# Nanobody edits against an Alteromonas sensor/response hybrid

The target is a putative sensor/response hybrid from Alteromonas.

Target sequence: MSFESTSLWLREKALQRLAGNHALLKRVVEMFIDQIDEKHLTLTTAVSNRNLEDVRFTSHAIKGVSGDVGAEALRQKASSIEILSASGDWNEIEVNVSALASVIDATKSEMAAAHA

Starting nanobody, numbered sequentially along the chain: QVQLVETGGGLVQPGGSLRLSCTASGFTFDPPLNRWVRQAPGKGLEWLSGITGGSGIKTYADSVKGRFTISRDNAKNTLYLQMNSLQPDDTAVYFCAAEAIVPGPSPGRPVLRTYWGQGTQVTVSS

This is the structural model for those sequences.
Amino acid sequence: MSFESTSLWLREKALQRLAGNHALLKRVVEMFIDQIDEKHLTLTTAVSNRNLEDVRFTSHAIKGVSGDVGAEALRQKASSIEILSASGDWNEIEVNVSALASVIDATKSEMAAAHA
Amino acid sequence: QVQLVETGGGLVQPGGSLRLSCTASGFTFDPPLNRWVRQAPGKGLEWLSGITGGSGIKTYADSVKGRFTISRDNAKNTLYLQMNSLQPDDTAVYFCAAEAIVPGPSPGRPVLRTYWGQGTQVTVSS
């Protein structure tokens, strides 16, 4: 069964949402890069504590900031984690939250290459 | 071209053991998430176990916890499932899957994609 591929960064769509404002896009990307590791740590902590409310709130926050900046793969994985938090499927929550680390790193690398 | 190939299936008696292998080709094997799933005759897909890239966190479905062990050898691009204390209701086709970050259609624009193997048959019978 074939699966959809998901872009790590939809730069042009994010730019379009910002009315073509390149300077604003640069600032929101910088904020995302500066904050995303702490948000991921908050999420892994919520998993360690088995706190579903914190998983839901933090995954929702990651989904929001990812959507704002066009980090589509992260947005989709955060959305999946938010959905999983409603059912309490800790096995799937734990592996998906842990897998975010590599997707975050790859997304940041693509963003950094574009701004260099 | 990315391919996952499962091996190690076969016929085994109840209480026996098998080790499944899933070897990746066509990319550097360090996906964010690997999984084993199975499909018993006439049933849907059942998630069994997962292991994360980097951190190596392992999870198991309750149905196999304590009997199955997932592991990975990145030097060999191979995912393993050690299956102990096999019973007839473990009879299924076993699939490996990988979520991987791979080159996309545009240069410098990687994508996240899930790959599946072809499956290997495990039959547990007297």
């Amino acid at each position: 069964m074939s699966f959809e591929s998901t872009s790590l960064w939809l730069r042009e769509k994010a730019l379009q949402r910002l009315a073509g404002n390149h300077a604003l896009l640069k600032r929101v990307v910088e904020m995302f890069i500066d904050q995303i590791d702490e948000k991921h740590l908050t999420l892994t902590t919520a998993v360690s504590n088995r706190n579903l409310e914190d998983v839901r709130f933090t995954s929702h926050a990651i989904k929001g900031v990812s959507g704002d900046v066009g980090a589509e793969a992260l947005r989709q994985k955060a959305s999946s984690i938010e959905i999983l938090s409603a059912s309490g499927d800790w096995n799937e929550i734990e592996v998906n939250v842990s897998a975010l680390a590599s997707v975050i790193d790859a997304t940041k690398s693509e963003m950094a290459a574009a701004h260099a | 071209q990315v391919q996952l190939v499962e091996t190690g299936g076969g016929l085994v008696q109840p209480g026996g053991s098998l080790r499944l292998s899933c070897t990746a080709s066509g990319f550097t094997f360090d996906p964010p998430l690997n999984r084993w799933v199975r499909q018993a005759p006439g049933k849907g897909l059942e998630w069994l176990s997962g292991i994360t890239g980097g951190s190596g966190i392992k999870t198991y479905a309750d149905s196999v916890k304590g009997r199955f062990t997932i592991s990975r050898d990145n030097a060999k691009n191979t995912l393993y499932l050690q299956m102990n204390s096999l019973q007839p209701d473990d009879t299924a086709v076993y699939f490996c899957a990988a979520e991987a970050i791979v080159p996309g259609p545009s240069p410098g624009r990687p994508v996240l994609r899930t790959y599946w193997g072809q499956g290997t048959q495990v039959t547990v019978s007297s």

All structures and binding effects here are computed, not measured.

## The CDR3 and CDR2 contacts

Round 1 changes L to Q at binder position 112, in CDR3. The leucine rests against target A73, K77 and V103 and shares a backbone hydrogen bond with T6. Judged against the starting template, the edit confers diminished predicted binding. No reliable pose emerges, possibly because a polar amide suits this largely nonpolar patch poorly.

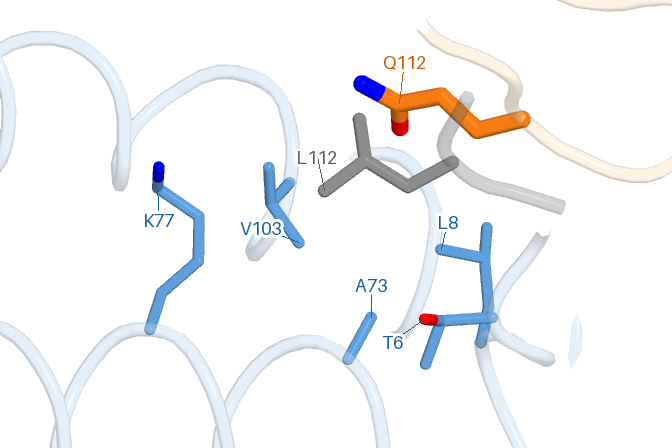
L112Q overlaid on the template pose near target T6, A73, K77 and V103, with the old side chain gray, the new one orange and target residues blue. In every panel, a dashed line is a polar contact in that particular model; the text counts only contacts that most of the models share.

Round 2 changes R to E at position 113, where the arginine only grazes target F3, E4 and S5. Modelled association is favored over the template. The glutamate lies against F3 and S5 and hydrogen-bonds to S5, which may explain the gain. Elsewhere, binder T59 and D62 gain hydrogen bonds to target N91, while binder R35 and W47 lose their polar links to target E92. This variant becomes the template.

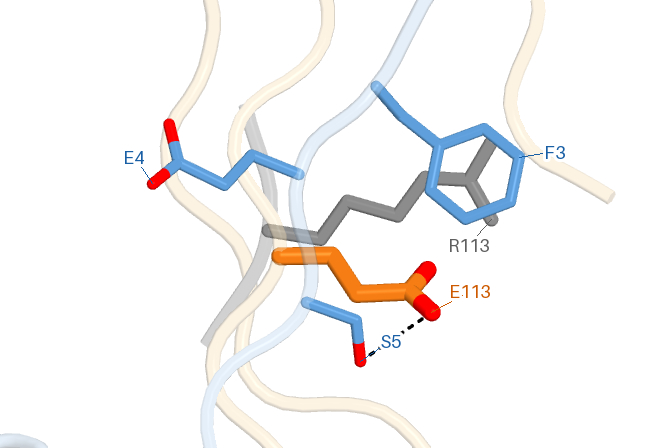
R113E beside target F3, E4 and S5.

Round 3 changes T to L at position 52, a CDR2 residue sitting on target S98 and A99. The computed verdict is strongly destabilizing for binding. The complex cannot be placed with confidence; leucine may be too bulky this close to the target helix.

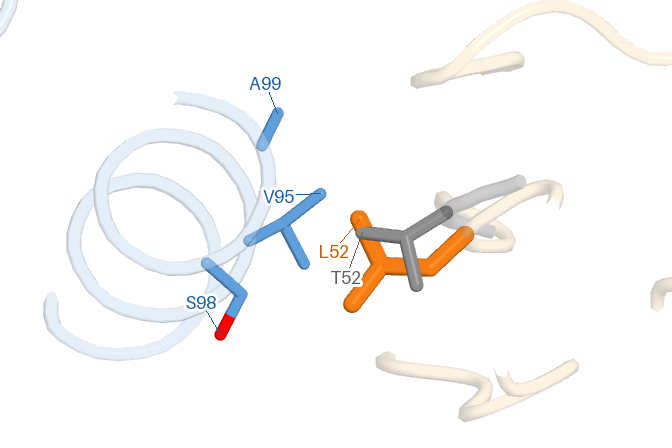
T52L beside target V95, S98 and A99.

Round 4 changes L to N at position 112, replacing the side chain that meets target A73, K77 and V103. Taken on its own, the edit appears to strongly disfavor predicted binding. Its contacts are unresolved, but a small polar amide probably cannot replace leucine's hydrophobic packing.

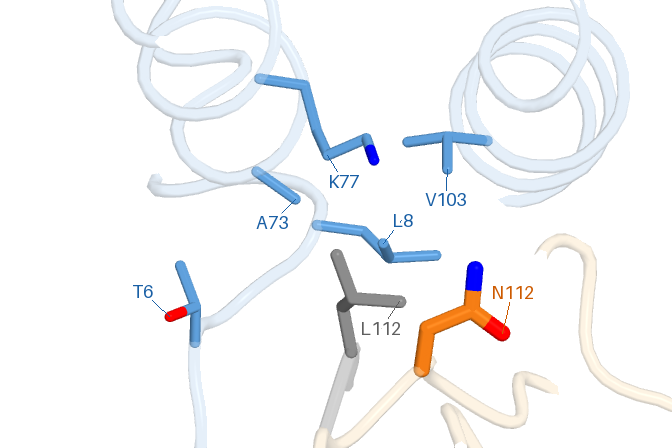
L112N overlaid near target T6, A73, K77 and V103.

Round 5 changes T to L at position 59. This CDR2 threonine touches target N91, E94 and V95 and hydrogen-bonds to the N91 backbone. With leucine in place, the binder is predicted to fall far short of the template. There is no dependable pose, and both the missing hydroxyl and the added bulk are plausible causes.

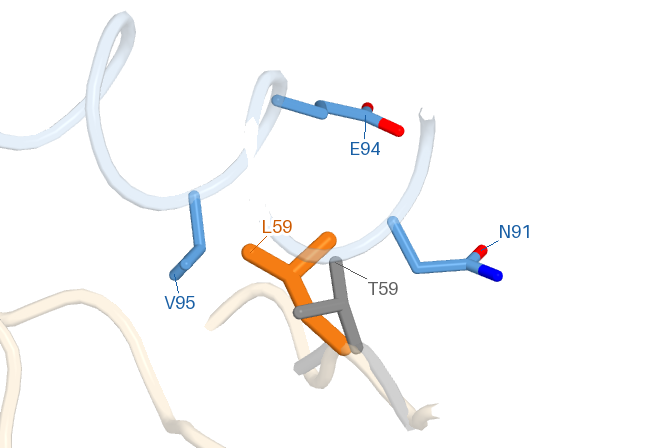
T59L overlaid near target N91, E94 and V95.

Round 6 changes E to D at position 113, where glutamate contacts target F3 and hydrogen-bonds to S5. Against the template, the edit greatly diminishes computed binding. The pose is uncertain. Aspartate keeps the charge but is one methylene shorter, suggesting that reach matters here.

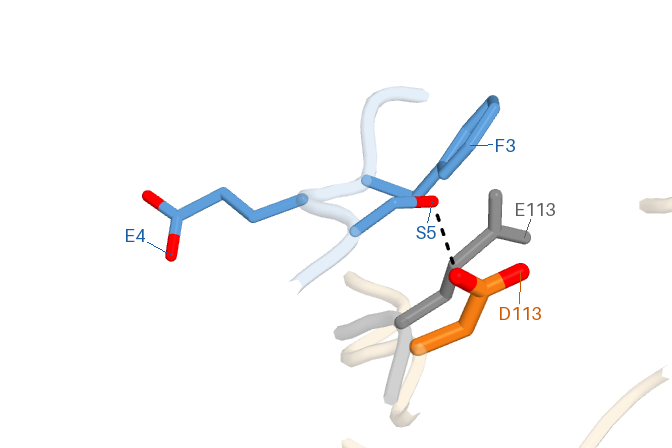
E113D beside target F3, E4 and S5.

## Across the three binding loops

Round 7 changes D to N at position 30, I to L at 101, R to P at 109 and T to E at 114. Binder D30 has no lasting contact, I101 touches target S102 and A106, R109 bonds to target W9 and E110, and T114 pairs backbones with target E4. Predicted association is strongly disfavored relative to the template. No clear pose results, and no single edit can be blamed.

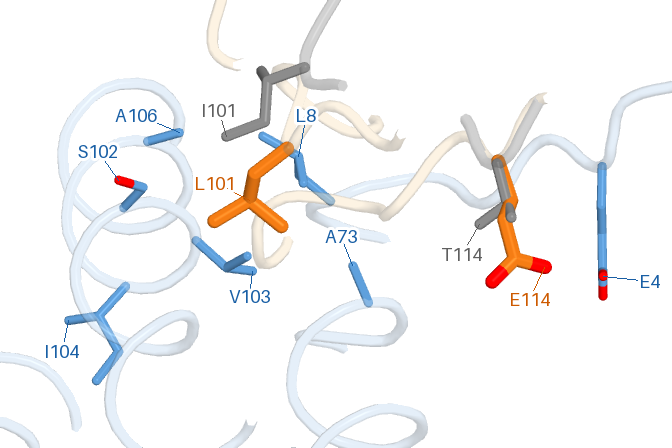
I101L and T114E overlaid near target E4, S102 and A106.

Round 8 changes R to L at position 109, P to S at 110, V to L at 111 and E to L at 113. In order, the old residues contact target W9 and E110, L8 and E110, T6, and F3 and S5. The modelled verdict is heavily destabilizing for binding. The new contacts are unknown, though removing a salt bridge and a side-chain hydrogen bond together may contribute.

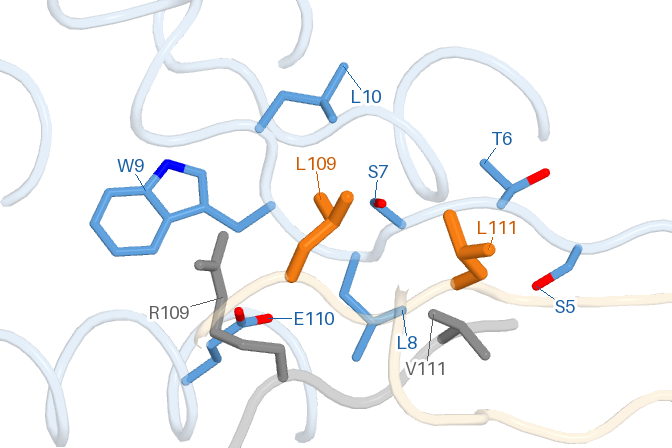
V111L and R109L overlaid near target T6, W9 and E110.

Round 9 changes I to V at position 51, P to L at 110, L to T at 112 and T to N at 114. Binder I51 skims target V95, P110 meets target L8 and E110, L112 covers the target's A73 patch, and T114 bonds to target E4. Taken together, the edits appear to sharply disfavor computed binding. Placement is unreliable. Losing L112 is a reasonable suspect, given rounds 1 and 4, but is not isolated here.

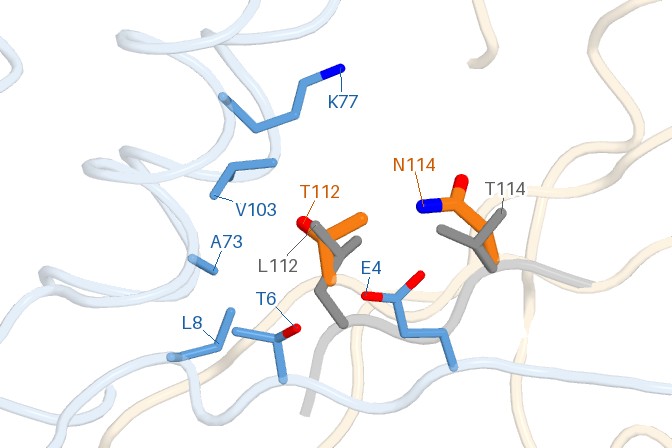
L112T and T114N overlaid near target E4, T6, A73 and V103.

Round 10 changes L to V at position 33, P to Y at 110, V to Y at 111 and E to L at 113. The old residues touch target V95 and A99, L8 and E110, T6, and F3 and S5, respectively. With these edits, the binder is expected to underperform the template.

Binder Y110 gains backbone hydrogen bonds to target L8 and E110, and Y111 adds target S7. However, V33 no longer reaches target A99, L113 lacks the hydrogen bond to target S5, and binder P32, T52 and T59 each lose an interaction. These losses may outweigh the gains.

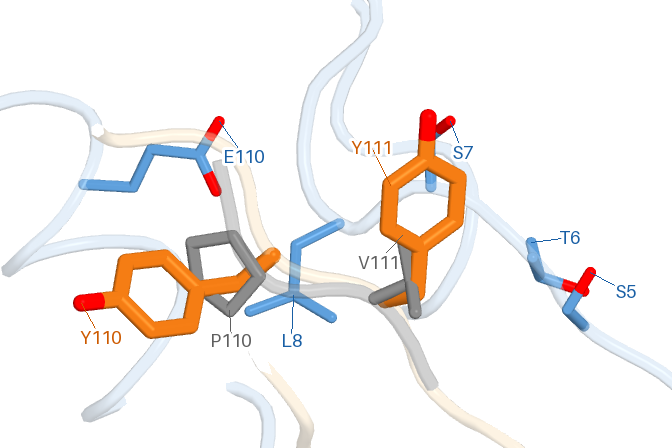
P110Y and V111Y beside target T6, S7, L8 and E110.

Round 11 changes I to E at position 101, R to Y at 109, V to Q at 111 and L to S at 112. The arginine forms a salt bridge with target E110, while the nonpolar residues cover target T6, A73, K77, S102, V103 and A106. Compared with the template, the set confers much weaker predicted binding. No trustworthy pose remains, perhaps because so much hydrophobic surface turns polar.

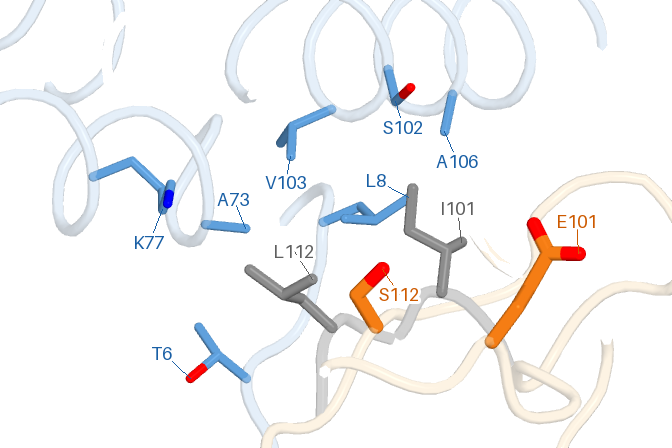
L112S and I101E overlaid near target A73, S102, V103 and A106.

Round 12 changes L to G at position 33, T to E at 59, E to R at 113 and Y to D at 115. Binder L33 and T59 lie on the target helix around V95, while E113 and Y115 both meet target F3. Computed association is heavily disfavored relative to the template. The geometry is unresolved; lost packing and a new negative charge near target E94 could both play a part.

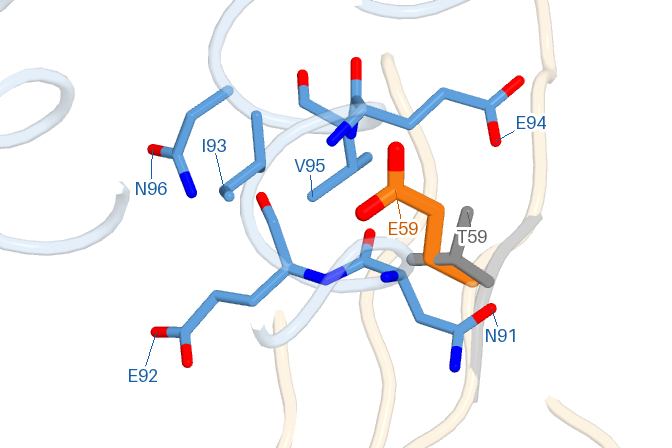
T59E overlaid near target N91, E92, E94 and V95.

Round 13 changes I to Q at position 57, where isoleucine lightly brushes target E94, V95 and S98. The predicted verdict is destabilizing for binding. Glutamine adds hydrogen bonds to E94 and S98, while binder P110 loses contact with target E110. These contacts do not readily explain the result, although exposed hydrogen bonds often gain little over bonds to water.

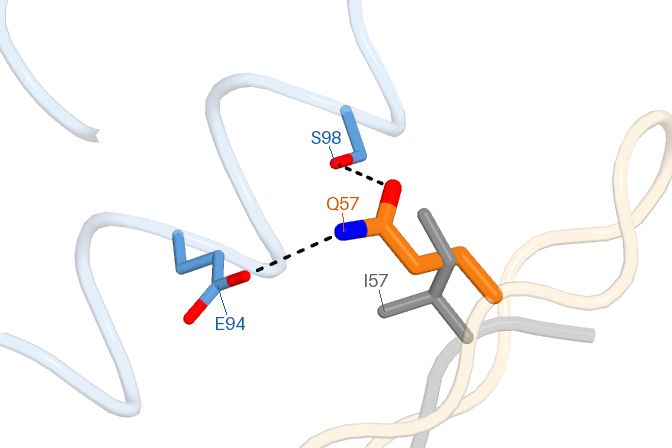
I57Q beside target E94 and S98.

Round 14 changes I to L at position 51, I to G at 101, G to T at 108 and T to D at 114. Binder I51 and G108 scarcely reach target V95 and E110, respectively; I101 rests on target S102 and A106, and T114 bonds to target E4. As a group, the edits appear to greatly disfavor modelled binding. No firm pose is available, but glycine at 101 may both remove packing and loosen CDR3.

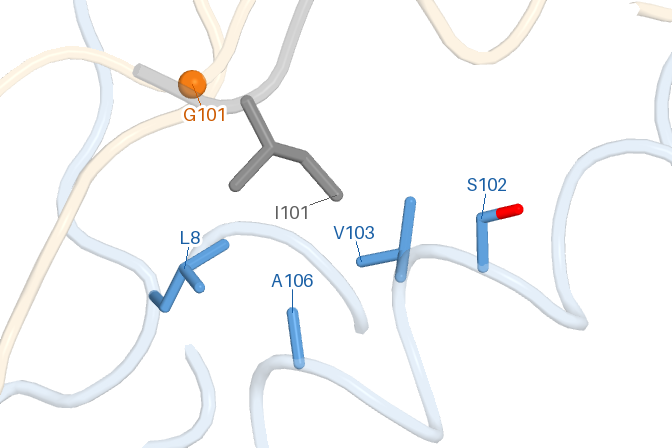
I101G overlaid near target L8, S102, V103 and A106.

## CDR3 between target T6 and E110

Round 15 changes P to R at binder position 110, where proline leans on target L8 and E110. With arginine in place, the binder is predicted to outbind the template by a wide margin.

Binder R110 forms a salt bridge with target E110 and a hydrogen bond to the target A106 backbone, while its own backbone bonds to target L8 and E110. The likely advantage is twofold: a long cationic side chain, and a backbone NH that proline lacks. Binder I101, R109 and Y115 each give up an interaction, apparently an affordable trade. This variant becomes the template.

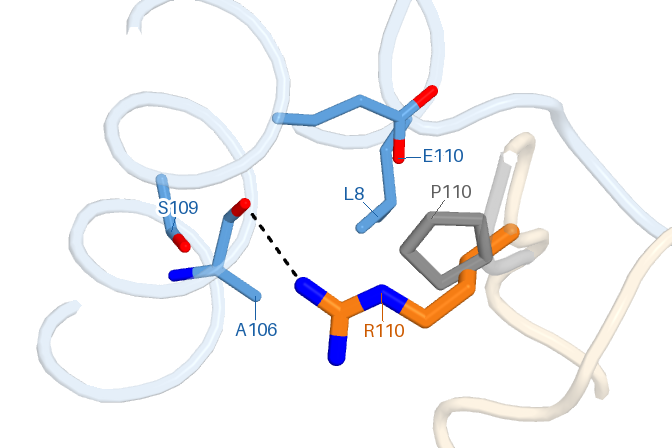
P110R beside target L8, A106, S109 and E110.

Round 16 changes N to L at position 34, R to G at 109, R to L at 110 and T to E at 114. Both arginines form salt bridges with target E110, binder N34 has no stable contact, and T114 now only grazes target F3 and E4. Judged against the template, the set confers greatly diminished predicted binding.

Binder L110 keeps the backbone bonds to target L8 and E110, but both salt bridges vanish. Binder E114 pairs backbones with target E4 while bringing like charges close, so poorer electrostatics is a plausible cause.

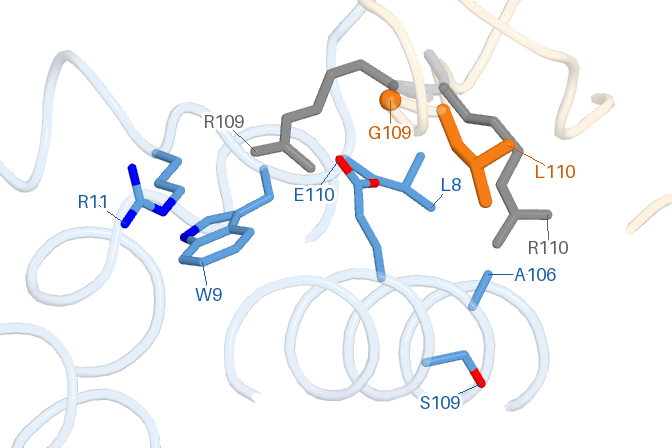
R110L and R109G beside target L8, A106 and E110.

Round 17 changes N to L at position 34, K to I at 58, R to P at 109 and T to E at 114. Of the old residues, only R109 engages the target firmly, through its salt bridge with E110. Modelled association is favored over the template.

Binder P109 and R110 rest against target E110, and binder P105 and V111 now reach target F3. The other edited residues make no persistent contact. Proline may help shape the loop, though no edit is isolated. The contrast with rounds 7 and 16 suggests that R109 is dispensable when R110 is present. All four edits enter the template.

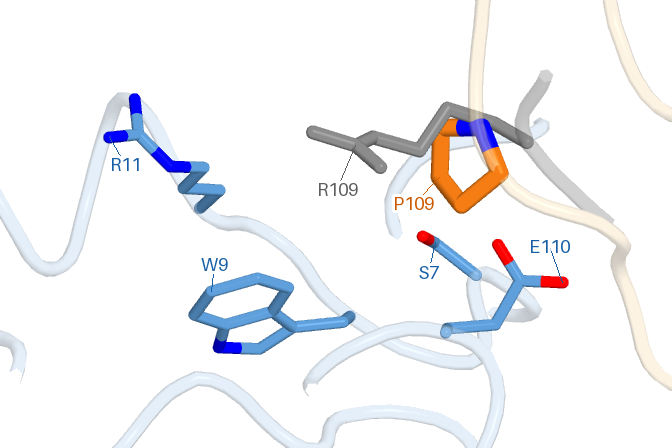
R109P beside target S7, W9, R11 and E110.

Round 18 changes L to N at position 112 in this template, where leucine touches target A73 and V103 and pairs backbones with T6. On its own, the edit appears to strongly disfavor computed binding. Asparagine keeps the backbone bond but loses the packing, and the pose shifts, suggesting that the leucine side chain anchors the loop.

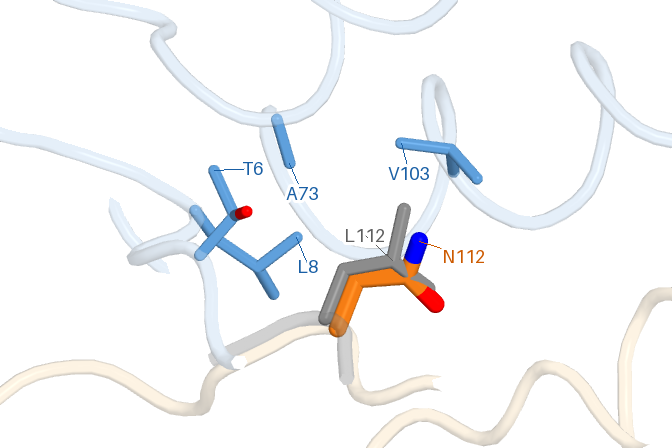
L112N beside target T6, L8, A73 and V103.

## The whole interface

The best design is the round 17 template, predicted to bind far better than the start. It carries L34, I58, P109, R110, E113 and E114.

Final sequence: QVQLVETGGGLVQPGGSLRLSCTASGFTFDPPLLRWVRQAPGKGLEWLSGITGGSGIITYADSVKGRFTISRDNAKNTLYLQMNSLQPDDTAVYFCAAEAIVPGPSPGPRVLEEYWGQGTQVTVSS

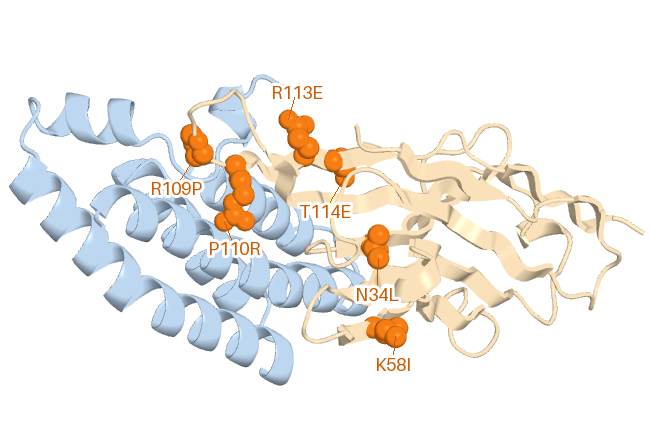
The final complex, with the target pale blue, the binder pale orange and side chains that differ from the start as orange spheres.

The predictions favor a CDR3 that pairs backbones with target T6 and L8. They prefer arginine at binder position 110 facing target E110, leucine at 112 on target A73 and V103, and glutamate at 113, which hydrogen-bonds to target T6 in the final model. Along the target helix from N91 to A99, they favor compact threonines at binder positions 52 and 59, with binder L33 supplying nonpolar contact.

They disfavor polar side chains at 112, aspartate or arginine at 113, leucine at 52 or 59, glutamine at 57 and proline at 110. Leaving target E110 without a positive partner also looks unfavorable, although that evidence comes from combined edits.